# Fitting a nanobody to a helical site on a phospholipase

A helical surface that mixes greasy and charged side chains poses a problem of balance. A binder gains by shielding nonpolar groups from water, but pays for any polar group it buries without a partner. The target here, a phospholipase from Actinopolyspora mortivallis, presents such a surface to a nanobody (VHH).

Target sequence: MSFGKRPHGRLRLTVLTTLCAALLGGTTTAQAATTGQDPRALTDHYLFEITLEEFVHVRSERPHRDELDWSSDACSYSPDEPLGYEFTASCQRHDFGYRNYKKQGRFTEQNRRAIDDNFRADMYSSCAGEALCERAADLYYLAVRQFGGQSRSTAEAVEKALSSAKDSVSD

Starting nanobody: EVQLVESGGGLVQTGGSLRLSCTASGSISRLAIMGWYRQVPGTQYELVAGIFGNGNTNYEDSVKGRFTISRDNAKNTLYLQMNSLKPEDTGMYYCAGLDRSFRPTSWGQGTQVTVSS

Folding the sequences together gives this model.
Amino acid sequence: MSFGKRPHGRLRLTVLTTLCAALLGGTTTAQAATTGQDPRALTDHYLFEITLEEFVHVRSERPHRDELDWSSDACSYSPDEPLGYEFTASCQRHDFGYRNYKKQGRFTEQNRRAIDDNFRADMYSSCAGEALCERAADLYYLAVRQFGGQSRSTAEAVEKALSSAKDSVSD
Amino acid sequence: EVQLVESGGGLVQTGGSLRLSCTASGSISRLAIMGWYRQVPGTQYELVAGIFGNGNTNYEDSVKGRFTISRDNAKNTLYLQMNSLKPEDTGMYYCAGLDRSFRPTSWGQGTQVTVSS
Repeated sequence: MSFGKRPHGRLRLTVLTTLCAALLGGTTTAQAATTGQDPRALTDHYLFEITLEEFVHVRSERPHRDELDWSSDACSYSPDEPLGYEFTASCQRHDFGYRNYKKQGRFTEQNRRAIDDNFRADMYSSCAGEALCERAADLYYLAVRQFGGQSRSTAEAVEKALSSAKDSVSD
Repeated sequence: EVQLVESGGGLVQTGGSLRLSCTASGSISRLAIMGWYRQVPGTQYELVAGIFGNGNTNYEDSVKGRFTISRDNAKNTLYLQMNSLKPEDTGMYYCAGLDRSFRPTSWGQGTQVTVSS
């Protein structure tokens, strides 16, 4: 690391120095603590800043498991529903968002809305442009918008929405 | 599977109102979630409003306060009352639903809404 520098025409090679203290030795201190090791920053990175495919890969390794909750019960319980099967990864990331934001004491309605909007985008990415798939994704989104704040998981929110239908057997 | 047919679209001026209807070939009481979608040709479908079997509703921010979704199980019909219409509300409108067994309704032909300035 070439700090303590020479003023030559290398100004375009600049590390942000005001908030980027030296990473070697010293007090490893607030600068190191505010980078990618912060559980909140890691959560937001995995949740909002990488693709769903990249998330699946990261989740298979479960990094930082002492600090991050990787648990999930997905979102589909019907083995005969292709759309439910296609949304497993999306529901796993949605659960990751809910559970880690709860663990971190920042599960507000505003933040839940952001996690839910990301969930819809993730499901759309799984649909490859198929209109029926996107229609189903939007209905799953409505389920978590309505029931997610009172549910322990994506799967529970979806189940509450589906069970709200009138039981035709009682006719 | 339940078939849904959209109607009630038309041409209106900015600030006008329309009421869309979505009539089902069978009972809608078994549909856990129903919704209205819209599409400007060449774009993705946008969910504008949803309603659950227990009557709870949800709206996209761009239509909240202007649109009202409702369902009449006795008539097997879903409605979208659209007030204070804007040119950006122009599009083909579709309804859809999902039953308790995860079976979706099929797409209908939709109903065109055109809002002129």

All structures and outcomes here are predicted, not measured.

At the start, binder F52, in the CDR2 loop, lies against target L142, A143, Q146, F147 and A161. Binder I33 in CDR1 and L98 in CDR3 meet target L139, while framework Y37 and W107 rest on target R135. Each mutant is built from, and compared with, the best design so far, called the incumbent. Substitutions are always in the binder, and target residues are marked as such.

## S29→R/R103→K

The mutant S29→R/R103→K is predicted to leave binding about unchanged. In CDR1, S29 shares a main-chain hydrogen bond with target K166, whereas R29 only grazes that segment. In CDR3, K103 brushes target L83 where R103 has no stable partner. Neither new side chain engages firmly, and the starting design remains the incumbent.

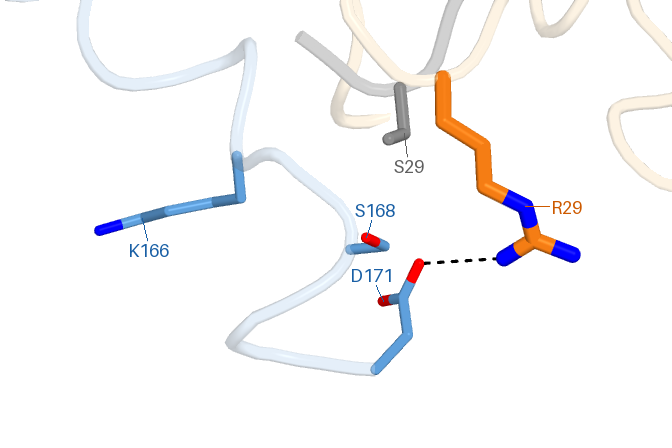
S29→R is shown with the old side chain in gray, the new one in orange, and target K166, S168 and D171 in blue. Each close-up shows one of several predicted models, with close polar atoms joined by dashes; only those that persist from model to model count as bonds in the text.

## R100→V/P104→L

R100→V/P104→L is predicted to strengthen binding. Both positions are in CDR3. Valine keeps the arginine's contact with target A165 but gives up its salt bridge to target D167. Proline touches only target L132, while leucine also reaches target A136 and L139. Wider coverage of this nonpolar helix face plausibly outweighs the lost ion pair, though neither substitution is tested alone. Both are carried forward.

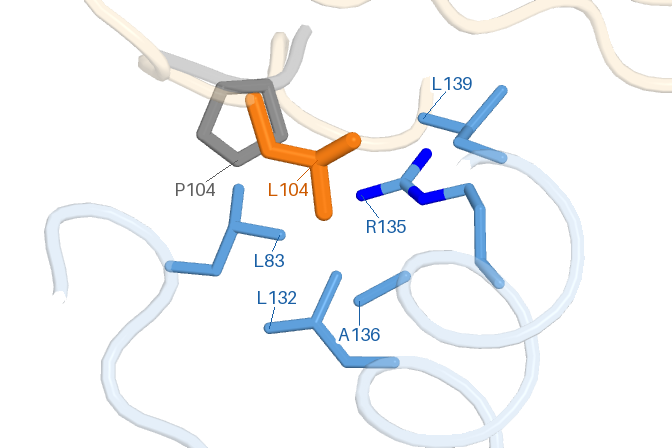
P104→L is shown with target L83, L132, R135, A136 and L139.

## F52→Y/N58→W

The predicted effect of F52→Y/N58→W, in CDR2, is positive. Tyrosine adds a hydrogen bond to the backbone of target L142 but loses the phenylalanine's contacts with target A143 and A161. N58 meets only target L142, whereas W58 spans target Y141, L142 and R145. A broad indole suits such a ledge of aromatic, aliphatic and cationic groups, which may explain the gain. This mutant becomes the incumbent.

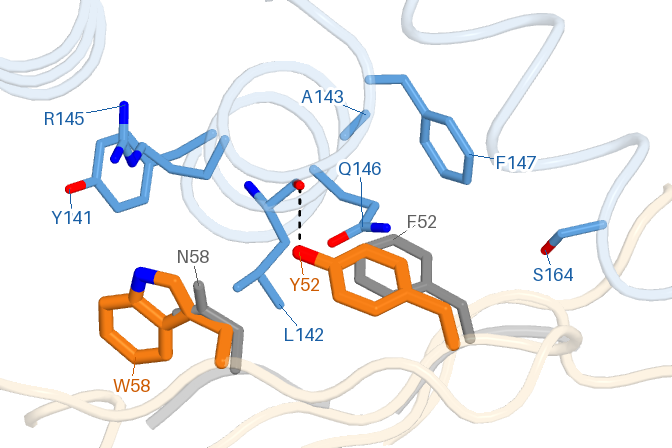
F52→Y/N58→W is shown with target Y141, L142, R145, Q146 and F147.

## Y52→T/L98→M/F102→I/T105→W

Y52→T/L98→M/F102→I/T105→W is expected to be a far weaker binder. Threonine 52 loses both the packing and the hydrogen bond at target L142. In CDR3, M98 adds target Y140, I102 keeps target L162 but trades its other partners for target P79, and W105 loses the backbone hydrogen bond to target R135. Removing the ring at 52 is one likely cause among several. The incumbent stands.

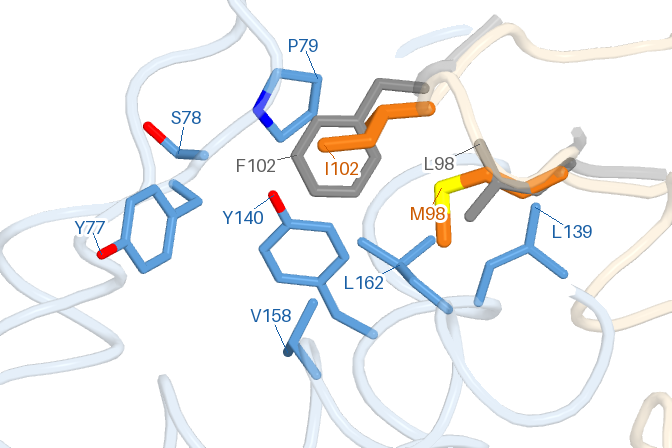
L98→M/F102→I is shown with target P79, L139, Y140, V158 and L162.

## I33→L/Y52→F

I33→L/Y52→F is inferior by the score. Leucine touches the same residues as isoleucine, target L139 and L142. Phenylalanine gives up the hydroxyl's hydrogen bond and exchanges target F147 for A161, while W58 slips off target R145. Either the missing hydroxyl or the altered branching at 33 could be responsible, and the pair is not kept.

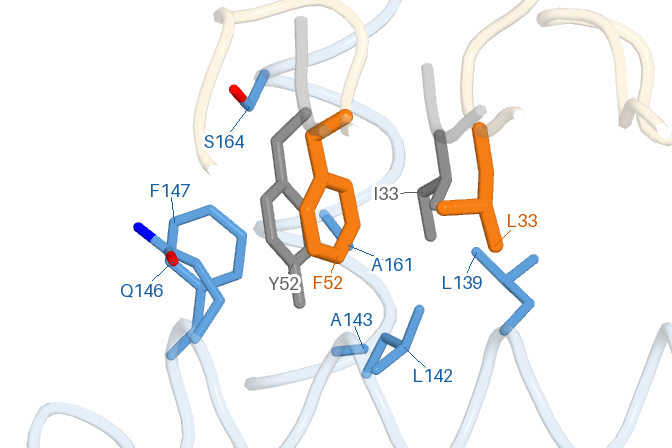
I33→L/Y52→F is shown with target L139, L142, Q146, F147 and A161.

## Y52→F/N56→S/S101→R/R103→P

Y52→F/N56→S/S101→R/R103→P is expected to be a stronger binder. In CDR2, S56 hydrogen-bonds to target Q146, which asparagine merely leans against. In CDR3, R101 replaces an unengaged serine, lying along target L162 and bonding to its backbone. Position 103 stays without a stable partner. F52 loses the tyrosine's hydrogen bond but covers target L142, Q146, F147 and A161.

Elsewhere, new hydrogen bonds join the A32 backbone to target S164 and Y37 to target D138. The hydroxyl at 52 thus appears dispensable, which casts suspicion on L33 in the previous mutant. All four substitutions enter the incumbent.

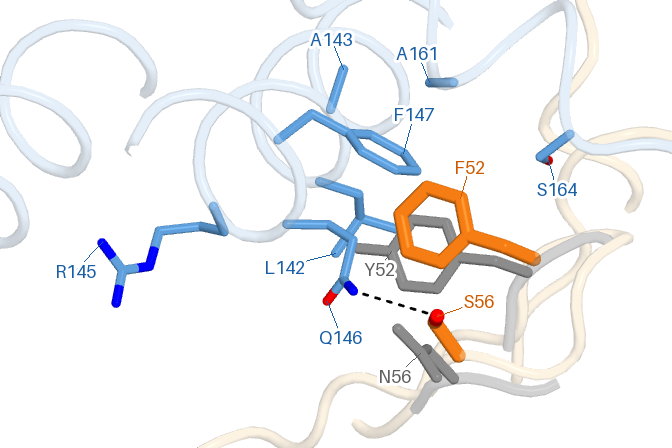
Y52→F/N56→S is shown with target L142, R145, Q146, F147 and A161.

## S29→F/G50→D

S29→F/G50→D is predicted to weaken binding greatly. In the incumbent, S29 skims target A165, and G50 in CDR2 skims target L142. The mutant cannot be placed reliably on the target, so its contacts are unknown. A carboxylate forced against a leucine would be costly, but that is only an inference. Neither substitution is retained.

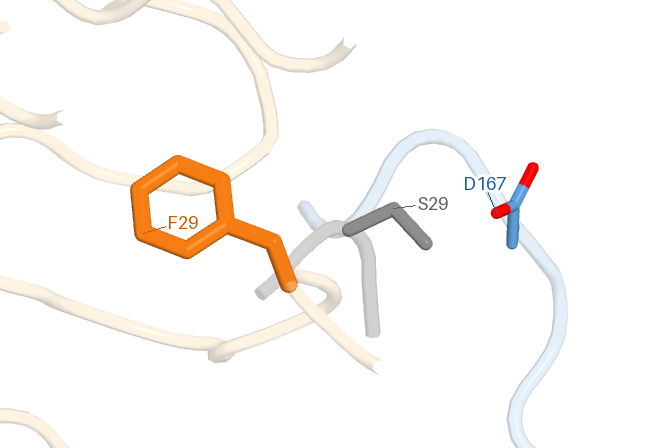
S29→F is shown near target D167, with the mutant laid onto the incumbent's pose.

## A32→I/F52→S/D99→W/V100→K

The predicted effect of A32→I/F52→S/D99→W/V100→K is strongly negative, and no dependable binding geometry emerges. In the incumbent, A32 sits against target L162, D99 lightly touches that same leucine, and V100 has settled onto target A136 and L139. The mutant adds bulk at 32 and 99, puts a charge at 100 and strips the ring from 52. Any of these could spoil the nonpolar fit, and the incumbent is unchanged.

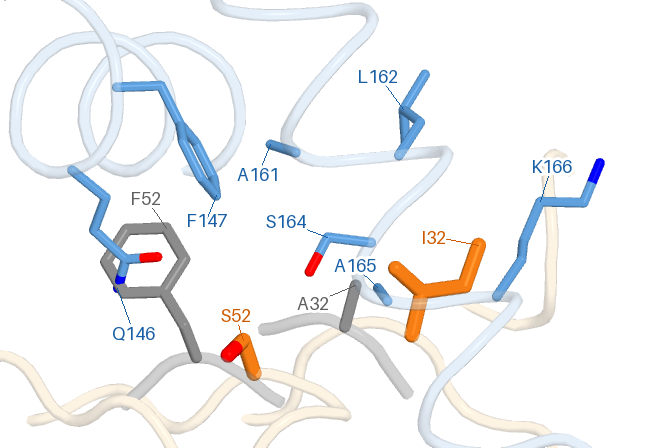
A32→I/F52→S is shown with target Q146, F147, A161, L162 and S164.

## T57→A/F102→R

T57→A/F102→R is predicted to weaken binding. Position 57 in CDR2 only grazes target Q146 with either side chain, and position 102 has no lasting contact in incumbent or mutant. These local contacts do not explain the result. The effect may be indirect, since R101 loses its hydrogen bond to target L162 amid other small rearrangements. The mutant is set aside.

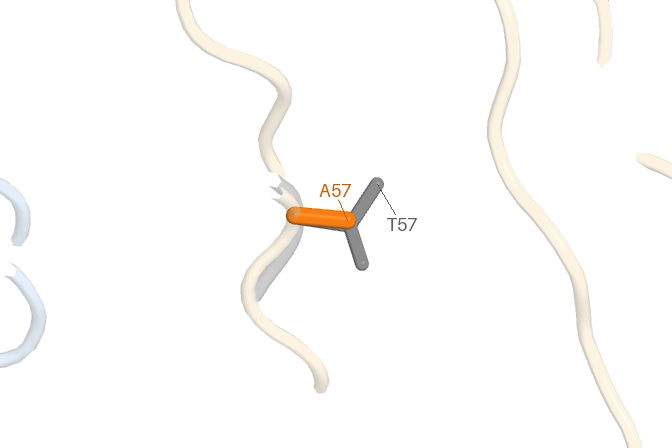
T57→A is shown with no target residue close enough to draw.

## S29→E/R30→S/A32→G/V100→Q

By the score, S29→E/R30→S/A32→G/V100→Q is far inferior. CDR1 positions 29 and 30 stay in glancing contact with target A165. Glycine 32 preserves the backbone hydrogen bond to target S164 but loses alanine's packing against target L162. Glutamine 100 leaves the valine's patch, target A136 and L139, for target L162. Losing these small nonpolar contacts is the likeliest cost, and the incumbent holds.

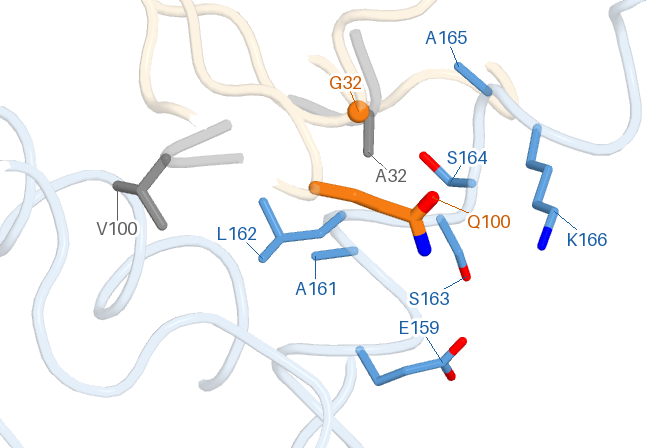
A32→G/V100→Q is shown with target A161, L162, S164 and A165, with the incumbent laid onto the mutant's pose.

## G53→N/R101→S/F102→R/T105→D

G53→N/R101→S/F102→R/T105→D is expected to be a weaker binder. In CDR2, N53 rests against target A165 in place of glycine's backbone hydrogen bond to target S164. S101 surrenders the arginine's hold on target L162, D105 loses the bond to target R135, and position 102 remains unengaged. With A32 also releasing target S164, a thinner hydrogen-bond network may account for the decline. Nothing is carried forward.

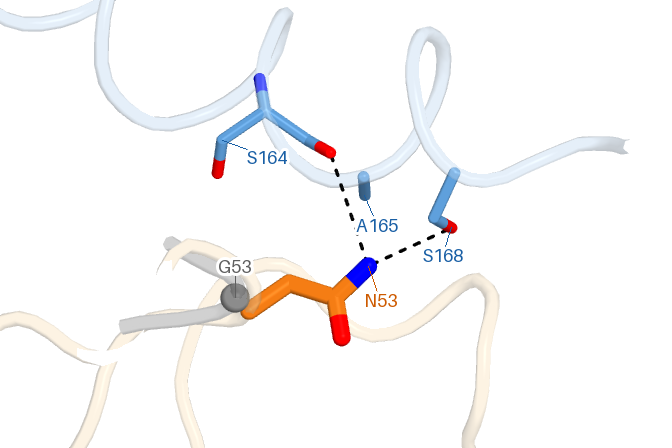
G53→N is shown with target S164, A165 and S168.

## S29→A/A32→I/T57→I/L98→R

S29→A/A32→I/T57→I/L98→R is predicted to weaken binding sharply. Its modelled placement is too uncertain to assign contacts. In the incumbent, S29 and T57 are peripheral, while A32 abuts target L162 and L98 lies against target R135. Isoleucine may crowd the first site, and arginine would bring like charges together at the second. The incumbent stays.

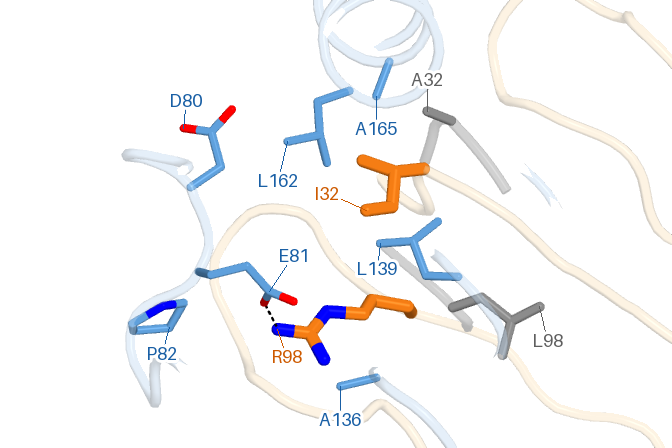
A32→I/L98→R is shown with target D80, E81, A136, L139 and L162.

## L98→K/S106→T

For L98→K/S106→T, both in CDR3, the predicted effect is strongly negative. Lysine leaves the leucine's partner, target R135, to contact target P79 and L139 and form a salt bridge with target D80. T106 loses serine's faint contact with target R135. The binder shifts, pulling V100 off its nonpolar patch and breaking the bond from Y37 to target D138. The new ion pair apparently cannot repay these losses, and the mutant is dropped.

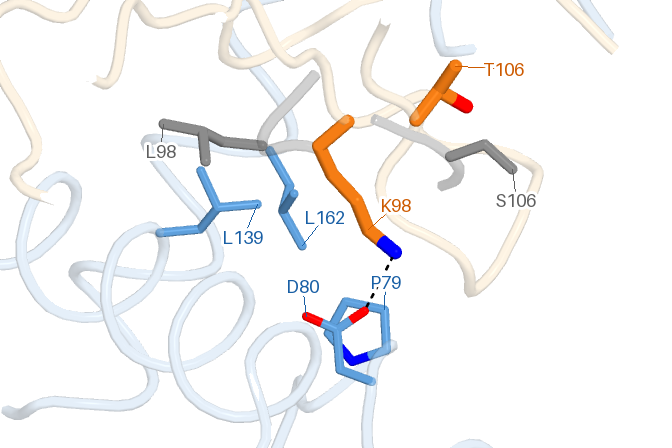
L98→K/S106→T is shown with target P79, D80, L139 and L162, with the incumbent laid onto the mutant's pose.

## S29→Y/F52→N

S29→Y/F52→N is expected to be a much weaker binder. Y29 finds no stable partner at an already marginal position. Asparagine 52 retains only target Q146, abandoning target L142, F147 and A161, and both A32 and G53 lose their backbone bonds to target S164. This suggests that the ring at 52 also helps seat the neighbouring backbone. The incumbent is retained.

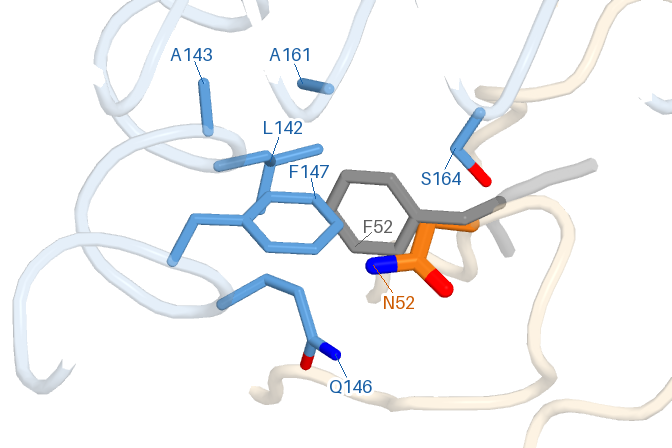
F52→N is shown with target L142, Q146, F147, A161 and S164.

## A32→L/I33→M/G53→W/G97→Y

A32→L/I33→M/G53→W/G97→Y is far inferior by the score. L32 and W53 make packing contacts but lack their smaller predecessors' backbone bonds to target S164. M33 moves from target L139 and A161 to target L142, and Y97 in CDR3 finds no lasting contact. The binder is displaced and V100 leaves its patch, as might follow from too much bulk in a close interface. None of the four is kept.

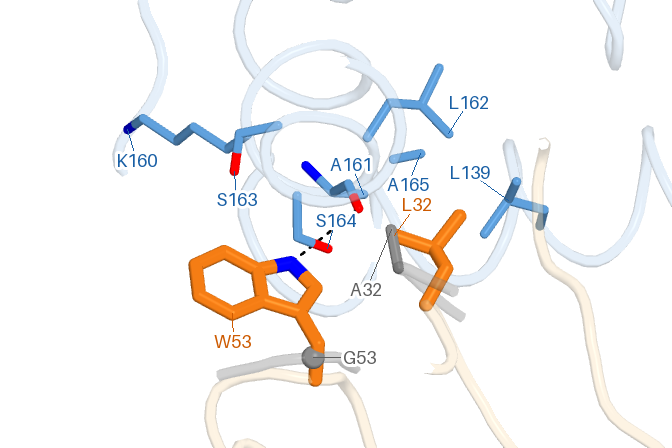
A32→L/G53→W is shown with target L139, A161, L162, S164 and A165.

## I33→L/F52→H

I33→L/F52→H is predicted to weaken binding greatly. Leucine exchanges target A161 for L142. Histidine keeps target F147 and A161, bonding to the latter's backbone, but lets go of target L142 and Q146. The binder shifts, and A32 and G53 lose their bonds to target S164. A smaller, polar ring seems a poor replacement for phenylalanine, although L33 may share the blame. The incumbent stands.

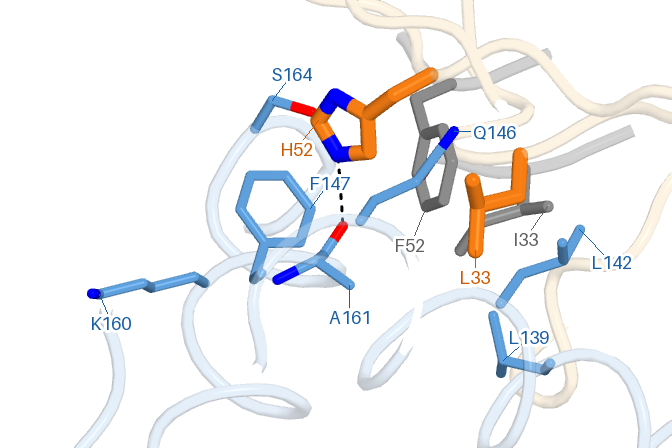
I33→L/F52→H is shown with target L139, L142, Q146, F147 and A161.

## N54→E/T105→Y

The predicted effect of N54→E/T105→Y is roughly neutral. In CDR2, glutamate preserves asparagine's packing and main-chain hydrogen bond with target S164, a bond that needs no side-chain atom. Y105 loses threonine's backbone bond to target R135, which therefore seems inessential. Without a clear gain, the incumbent remains.

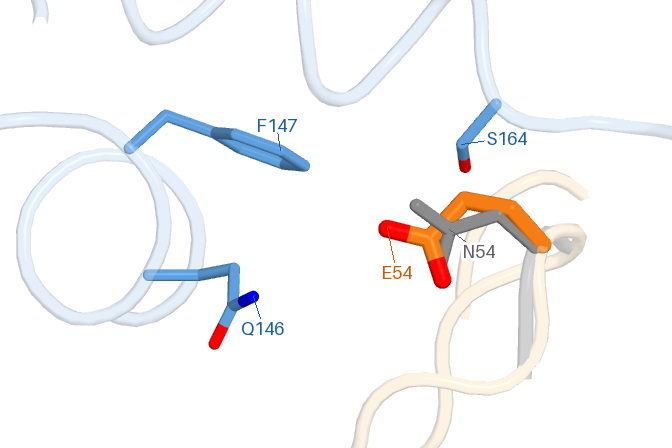
N54→E is shown with target Q146, F147 and S164.

## N56→S/N58→W/R100→V/S101→R/R103→P/P104→L

The best design overall is the incumbent established by Y52→F/N56→S/S101→R/R103→P. It also inherits W58, V100 and L104, and position 52 is back to its original phenylalanine. It is predicted to bind far more strongly than the starting nanobody, with a confidently modelled interface.

Final nanobody: EVQLVESGGGLVQTGGSLRLSCTASGSISRLAIMGWYRQVPGTQYELVAGIFGNGSTWYEDSVKGRFTISRDNAKNTLYLQMNSLKPEDTGMYYCAGLDVRFPLTSWGQGTQVTVSS

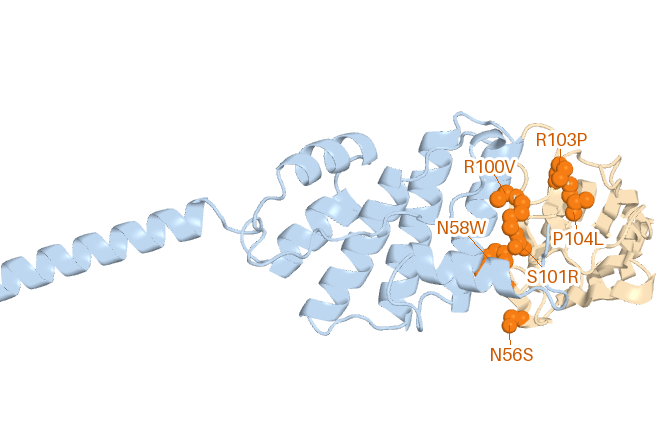
The whole final complex is shown with the target in pale blue, the binder in pale orange, and side chains that differ from the start as orange spheres.

## What this target asks of a binder

The predictions favor an aromatic core in CDR2, with phenylalanine or tyrosine at 52 over target L142, Q146 and F147, and tryptophan at 58 across target Y141, L142 and R145. Aliphatic side chains complete the packing: I33 and V100 on target L139, and L98 against target R135.

Around this core they favor small residues, alanine at 32 and glycine at 53, whose backbones can reach target S164. Polar side chains do well where they have partners: S56 with target Q146, R101 with the backbone of target L162, and framework Y37 and D61 with target D138 and R113, respectively. Positions 29, 54, 103 and 105 tolerate at least some change.

The predictions disfavor small polar residues or histidine at 52, positive charge at 98, lysine or glutamine at 100, aspartate at 50, and changes of size at 32 or 53. Because every mutant combines substitutions, each preference is an inference. Taken together, they favor designs that cover the nonpolar helix faces while keeping the binder's backbone close to target S164.